The starting design was a 65-residue minibinder modelled against bacterial ribonuclease H, an enzyme that cleaves the RNA of RNA–DNA hybrids.

Target: MNTNQNTNLKEITMYTDGACSGNPGPGGYGVVMLYKGHRKELSAGFRDTTNNRMELLATIVGLETLKEKCNVNLYTDSQYVVNAIEKGWAKKWRANGWMRNKKEPALNPDLWERLLKLCEFHNVKFNWVKGHAGHPENERCDQLAVAAAKQPNLPLDVR

Starting binder: MEEALRRFERLYRRAAERAKARSPDGRDYSFTVELGPLRLNVTVVGADDADLFADPLAHARYYLR

Computed backbone of the complex, before any changes:
């Protein structure tokens, strides 16, 4: 346990998940946030999105609801999100004008820009969990995302 | 833009208050807020979440442009 700066920041546990039926297609996100016995769940759906966009958006929405700088332990089953953060790919894409290499652009630069700024403000640790492996809060986020994606008259994903 | 955000915040607070009032113990409740392209589902569990989870408008600002 760190005793200096981290003892002054609130400790948040956050679970996020995205779902999409088709790629592209209808999808949604679910978020579960926990703090000292308090719990908040958020979800929303979109009629024309992708799985990776919903995975990213879930993390963004969760972090954006925080009123102040926090220590955040964030759990997701998205290898796309975790790998891009842990291996520094997202920062490299931003530094390189949102290009993966000389020929191919990085996908979802709009959402990556938002997430990277939130990670610069909060102390966020991304933790990968295996999806559908009995992690209750990850399973709840999946349920929220799937339910949101099944709602009628869903809005478009703003790009 | 500013007007739409104020309207969303008012709708959110009213929906939250109504859902809390219908809740048997006022601790666990759910509601949905809709404005234009935005539809947000919210569930609250526990007594006090106001100070930490304060800005649902961040999501709305992105989608109500």
């Amino acid at each position: 346990m760190n005793t200096n700066q981290n003892t002054n920041l609130k400790e948040i546990t956050m679970y996020t998940d995205g779902a999409c039926s088709g790629n592209p297609g209808p999808g949604g996100y679910g978020v579960v946030m926990l703090y000292k016995g308090h719990r908040k769940e958020l979800s929303a759906g979109f009629r024309d999105t992708t799985n990776n966009r919903m995975e990213l958006l879930a993390t963004i929405v969760g972090l954006e609801t925080l009123k102040e700088k926090c220590n955040v332990n964030l759990y997701t089953d998205s290898q796309y999100v975790v790998n891009a953060i842990e291996k520094g790919w997202a920062k490299k894409w931003r530094a390189n004008g949102w290009m993966r290499n000389k020929k191919e652009p990085a996908l979802n630069p709009d959402l990556w820009e938002r997430l990277l700024k939130l990670c610069e403000f909060h102390n966020v640790k991304f933790n990968w969990v295996k999806g559908h492996a009995g992690h209750p809060e990850n399973e709840r986020c999946d349920q929220l995302a799937v339910a949101a994606a099944k709602q009628p008259n869903l809005p478009l994903d703003v790009r | 833009m500013e007007e739409a955000l104020r309207r969303f915040e008012r709708l959110y607070r009213r929906a939250a208050e109504r859902a809390k009032a219908r809740s048997p113990d006022g601790r666990d409740y759910s509601f949905t807020v809709e404005l234009g392209p935005l539809r947000l589902n919210v569930t609250v569990v526990g007594a006090d979440d106001a100070d930490l989870f304060a800005d649902p408008l961040a999501h709305a600002r992105y989608y109500l442009r």

The binder's second strand paired with the target's strand from Arg39 to Ser43. The following loop laid Leu52 and Phe53 against a patch including the target's Met33, Tyr35 and Leu66, and the second helix reached the target's Tyr29, Phe46 and Arg114. All structures and binding outcomes here were computed, not measured. Each mutant was built on the baseline, the best design up to that point.

## Mutant 1: T43Y and Y62T

The binder's Thr43 paired with the target's Glu41, while helix residue Tyr62 touched the target's Arg114 and hydrogen-bonded to the Val158 backbone. Together the swaps were predicted to weaken binding. No reliable pose emerged, so either crowding on the strand or loss of the helix's aromatic ring could have been responsible.

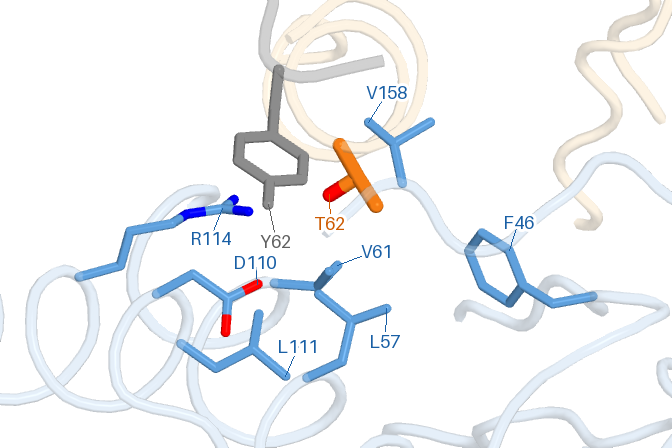
Y62T near the target's Phe46, Arg114 and Val158, with the old side chain gray, the new one orange and target residues blue. In every panel, a dashed line is a polar contact in that particular model; the text follows the consensus of the predictions, so the two can differ.

## Mutant 2: R39E and F53K

The binder's Arg39, on the strand, contacted the target's Gln151 and Pro152; Phe53 nestled among the target's Met33, Tyr35, Lys40 and Leu66. This mutant ranked far lower and could not be placed with confidence. A charge in that largely hydrophobic patch was plausibly costly, though the charge reversal at position 39 may have contributed.

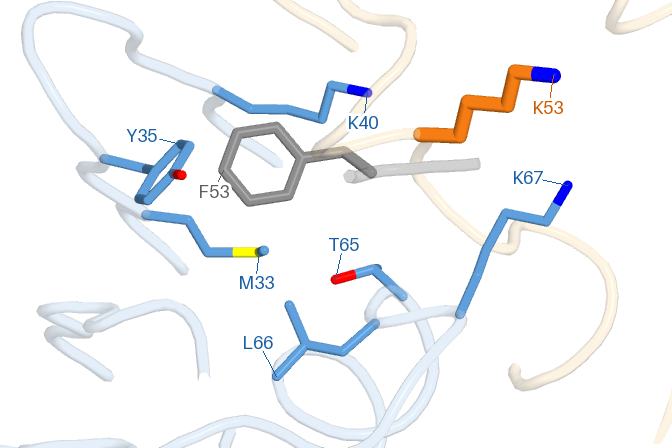
F53K with the target's Met33, Tyr35, Lys40 and Leu66.

## Mutant 3: G46L and D48L

In the binder's loop, Gly46 grazed the target's Gly37 and His38, and Asp48 rested against His38. The double swap was computed to be unfavorable. The pose was uncertain, but two leucines may have suited this polar turn poorly.

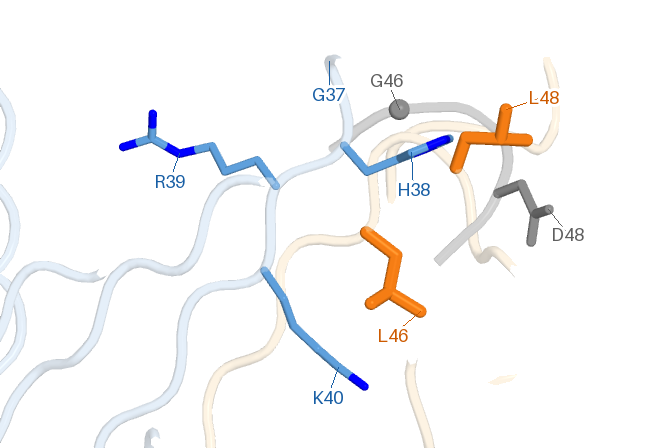
G46L and D48L laid onto the earlier design's pose, beside the target's Gly37, His38, Arg39 and Lys40.

## Mutant 4: R39A and Y63R

The binder's Arg39 reached the target's Gln151 and Pro152, and helix residue Tyr63 lay against the target's Phe46 and Val158. The prediction was essentially unchanged, and the baseline stayed. Ala39 made little contact, while Arg63 met the target's Pro155 and hydrogen-bonded to the Leu156 backbone. Either both original side chains were dispensable or gains offset losses.

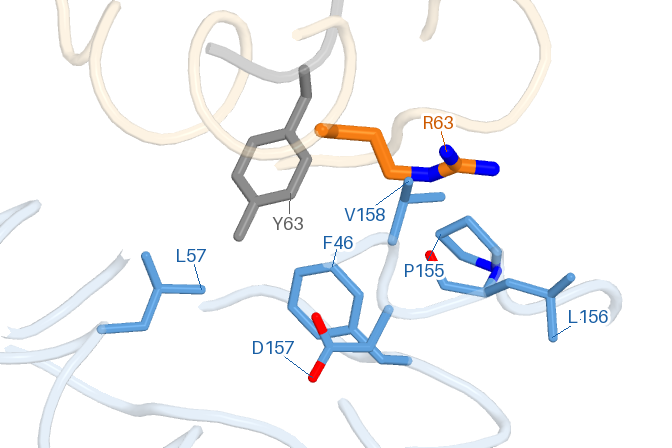
Y63R with the target's Phe46, Pro155, Leu156 and Val158.

## Mutant 5: V44T

The binder's strand residue Val44 only brushed the target's Arg39 and Lys40. Threonine was predicted to strengthen binding and entered the baseline. Its contacts were equally faint and did not explain the gain, although threonine keeps valine's strand-favoring branched shape while adding a hydroxyl suited to polar surroundings.

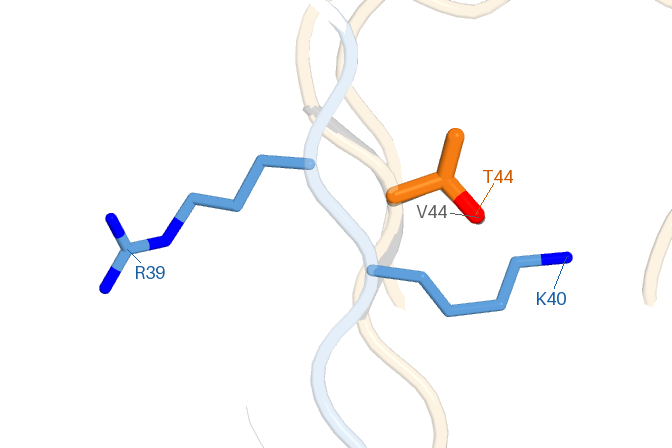
V44T beside the target's Arg39 and Lys40.

## Mutant 6: P37D and V45I

The binder's loop residue Pro37 touched the target's Pro155, and Val45 met the target's Arg39 through backbone pairing and packing. The mutant came out ahead in the prediction, and both swaps were kept. Asp37 and Ile45 retained the same partners. Isoleucine may have covered the arginine's aliphatic stem better, but neither swap could be credited alone.

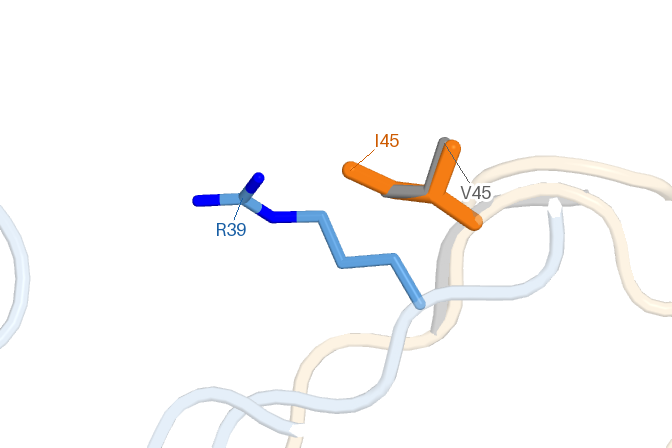
V45I against the target's Arg39.

## Mutant 7: A47G and R65K

The binder's loop residue Ala47 skimmed the target's His38. Its terminal Arg65 formed a salt bridge with the target's Asp110 and a hydrogen bond to the Val158 backbone, but lay near the target's positive Arg53 and Arg114. The modelled interaction got much stronger, and both swaps joined the baseline.

Gly47 made a backbone hydrogen bond to His38, and the binder's Asp48 gained a salt bridge with the target's Lys40. Lys65 kept the Val158 bond while leaving both the arginines and Asp110. A more adaptable turn and reduced repulsion could each have helped.

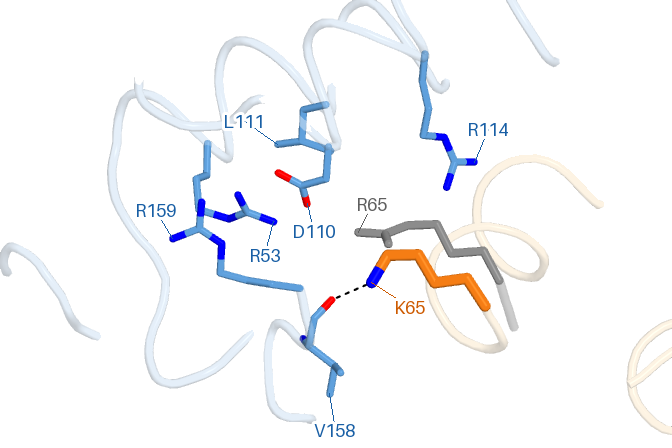
R65K with the target's Arg53, Asp110, Arg114 and Val158.

## Mutant 8: I45M and D55S

The binder's Ile45 lay paired with the target's Arg39, whereas loop residue Asp55 by now had no persistent target contact. The mutant ranked lower. Met45 kept the same contacts and Ser55 gained none, so any cause may have been internal, such as lost branching in the strand or altered loop support.

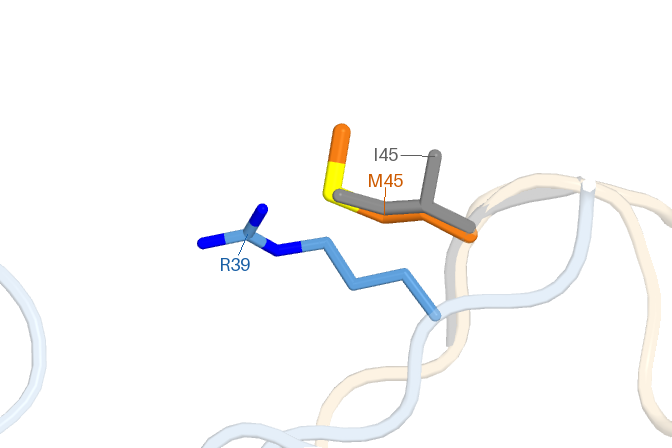
I45M beside the target's Arg39.

## Mutant 9: F53P

The binder's Phe53 sat among the target's Met33, Lys40, Thr65 and Leu66. Proline was computed to be strongly unfavorable. It contacted the target's Lys10, Ile12 and Glu68 instead and took over the backbone bond to Lys67 from the binder's Leu52, which also lost the target's Ile12 and Leu66. The loop had apparently slipped without its aromatic anchor.

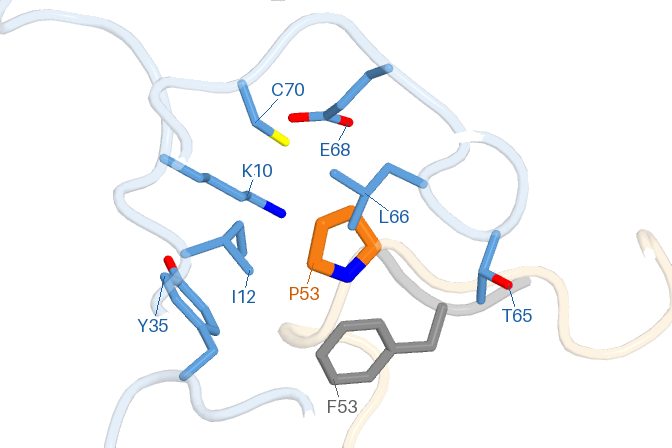
F53P with the target's Lys10, Ile12, Leu66 and Glu68.

## Mutant 10: G47H

The binder's Gly47 hydrogen-bonded through its backbone to the target's His38. With histidine, the modelled interaction got weaker. The bond survived, so contacts offered no explanation; the turn may have preferred glycine's conformational freedom.

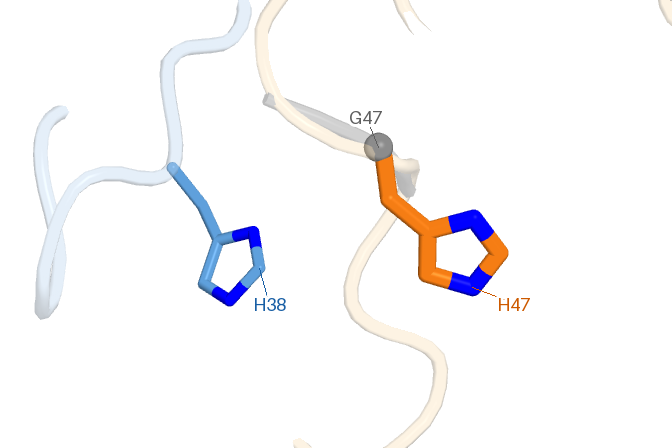
G47H beside the target's His38.

## Mutant 11: K65R

The binder's Lys65 hydrogen-bonded to the target's Val158 backbone. Restoring arginine was predicted to weaken binding. Arg65 regained the salt bridge to the target's Asp110, but lost the Val158 bond and approached the target's Arg53. This isolated a benefit of lysine and suggested that a salt bridge can be outweighed by its surroundings.

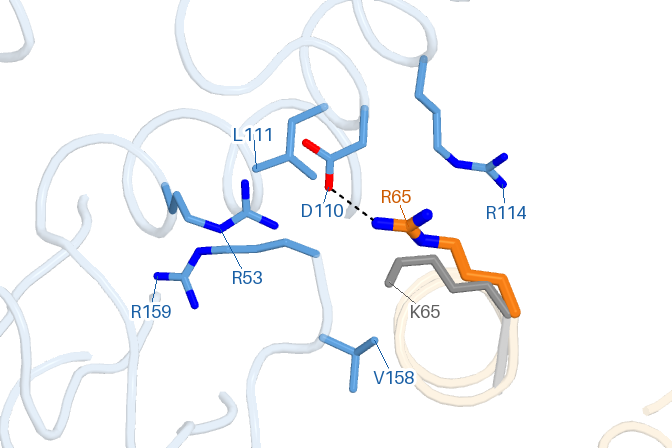
K65R with the target's Arg53, Asp110, Arg114 and Val158.

## Mutant 12: T43H and K65Y

The binder's Thr43 paired with and leaned against the target's Glu41, and Lys65 held the target's Val158 backbone. The mutant came out far behind in the prediction. His43 kept the pairing and added a hydrogen bond to Glu41, while Tyr65 lost Val158 and scarcely reached the target's Arg114. The added bond evidently did not compensate for what the swaps removed.

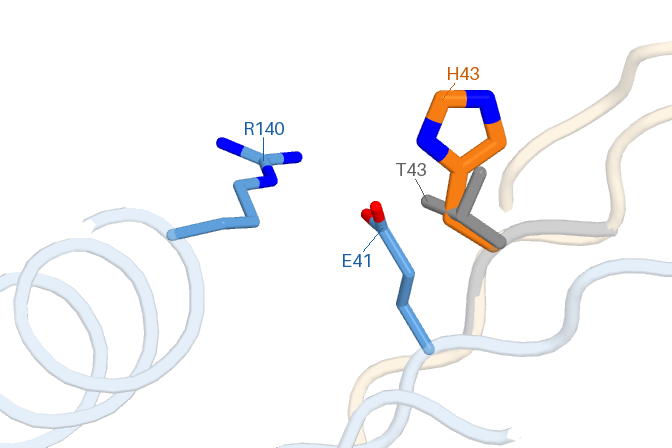
T43H with the target's Glu41 and Arg140.

## Mutant 13: A58I

The binder's Ala58, on the second helix, fitted against the target's Val61 and Glu64. The isoleucine mutant ranked far lower. Ile58 kept only Glu64; the binder's His59 lost the target's Ala44, and Tyr62 lost the target's Phe46 and Leu57, although Tyr63 picked up contacts. The extra bulk probably pushed the helix out of its seat.

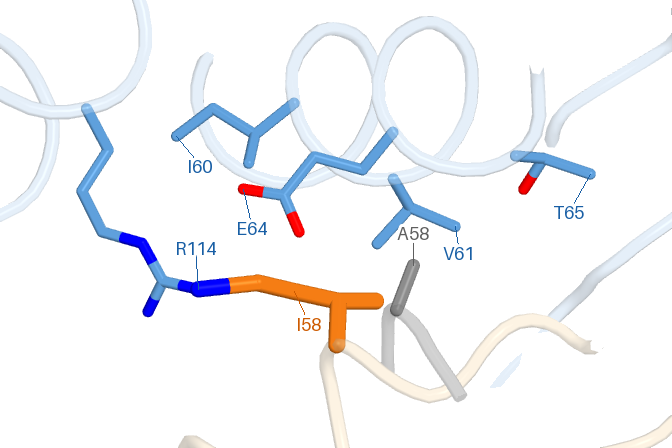
A58I with the target's Val61, Glu64 and Thr65.

## Mutant 14: F53L

The binder's Phe53 spanned the target's Met33, Lys40, Thr65 and Leu66. Leucine was predicted to weaken binding greatly. It retained Lys40 and Thr65 but reached neither Met33 nor Leu66. Hydrophobicity alone seemed insufficient, and the ring's size and shape probably mattered.

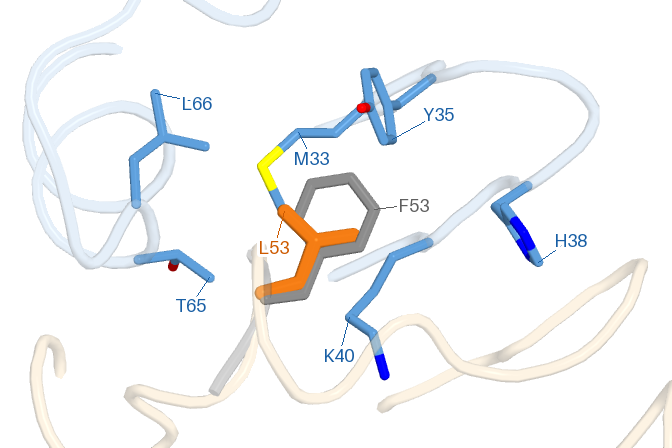
F53L with the target's Met33, Lys40, Thr65 and Leu66.

## Mutant 15: K65Y

The binder's Lys65, bonded to the target's Val158 backbone, was this time changed to tyrosine alone. The swap was computed to be unfavorable. Tyr65 merely grazed the target's Arg114 and, like arginine in mutant 11, gave up the Val158 bond. The drop was smaller than in mutant 12, suggesting that T43H had carried its own cost.

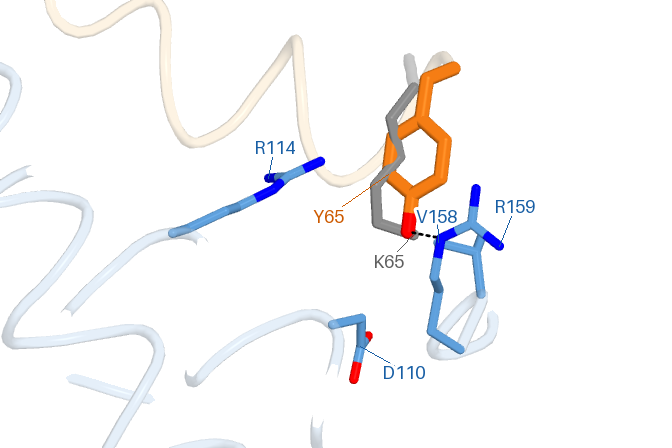
K65Y with the target's Asp110, Arg114 and Val158.

## Mutant 16: I45V and A58P

The binder's Ile45 lay against the target's Arg39, and Ala58 against the target's Val61 and Glu64. The modelled interaction got much weaker. Val45 kept its contacts, but Pro58 lost Val61, and the binder's His59 shifted from the target's Ala44 and Phe46 to Val61. Proline may have disturbed the helix, though the return to valine could have shared the cost.

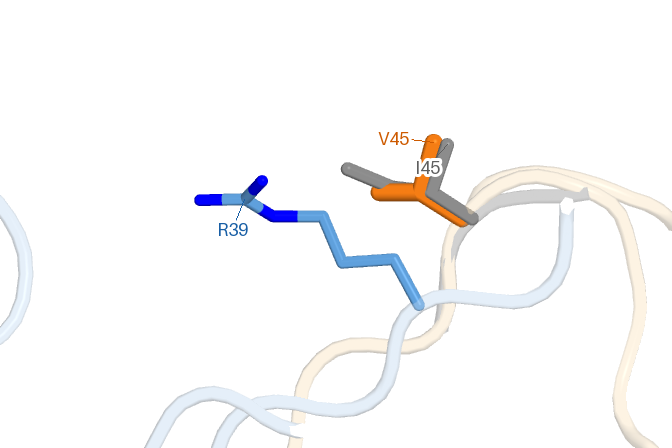
I45V beside the target's Arg39.

## Mutant 17: D37R and I45L

The binder's Asp37 touched the target's Pro155, and Ile45 paired with the target's Arg39. The mutant came out behind in the prediction. Arg37 added hydrogen bonds to the target's Asn153 and Leu154 backbone but approached the target's Arg47; Leu45 kept the same contacts. Charge repulsion or leucine's lower strand preference may have outweighed the new bonds.

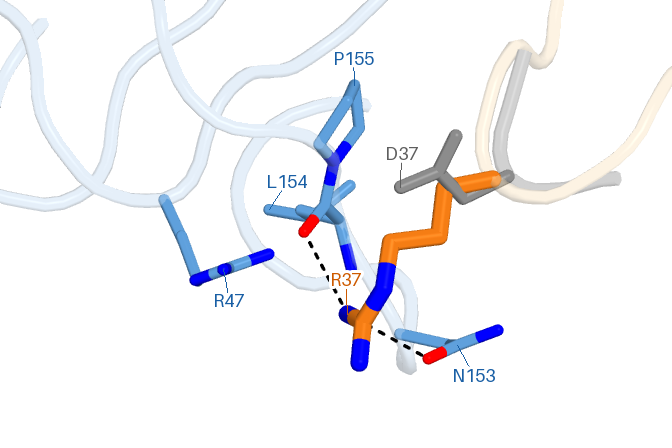
D37R with the target's Arg47, Asn153, Leu154 and Pro155.

## The resulting design

Mutant 7 was the best overall, carrying P37D, V44T, V45I, A47G and R65K. It ranked far higher than the start and had a confidently predicted interface.

Final binder: MEEALRRFERLYRRAAERAKARSPDGRDYSFTVELGDLRLNVTTIGGDDADLFADPLAHARYYLK

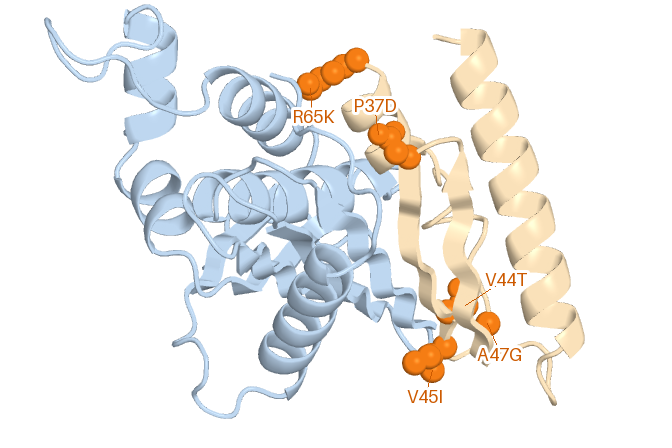
The final complex, with the target pale blue, the binder pale orange and side chains that differ from the start as orange spheres.

## What the target wants

The predictions favored a binder strand paired through positions 41, 43 and 45 with the target's Ser43, Glu41 and Arg39. Branched side chains suited it: threonine at 43 and 44, and isoleucine at 45, though position 45 was never varied alone. In the loop, they favored glycine at 47, with Asp48 near the target's Lys40, and above all phenylalanine at 53, working beside Leu52 to cover the hydrophobic patch around the target's Leu66.

On the helix, a small alanine at 58 appeared to let His59 and Tyr62 settle against the target's Tyr29, Phe46 and Leu57. Lysine was preferred at 65, where it reached the target's Val158 backbone. The predictions argued against a smaller or charged residue at 53, bulk or proline at 58 and, less certainly, rings at 43 or an arginine close to the target's own arginines. Extra hydrogen bonds and salt bridges did not reliably improve the computed outcome.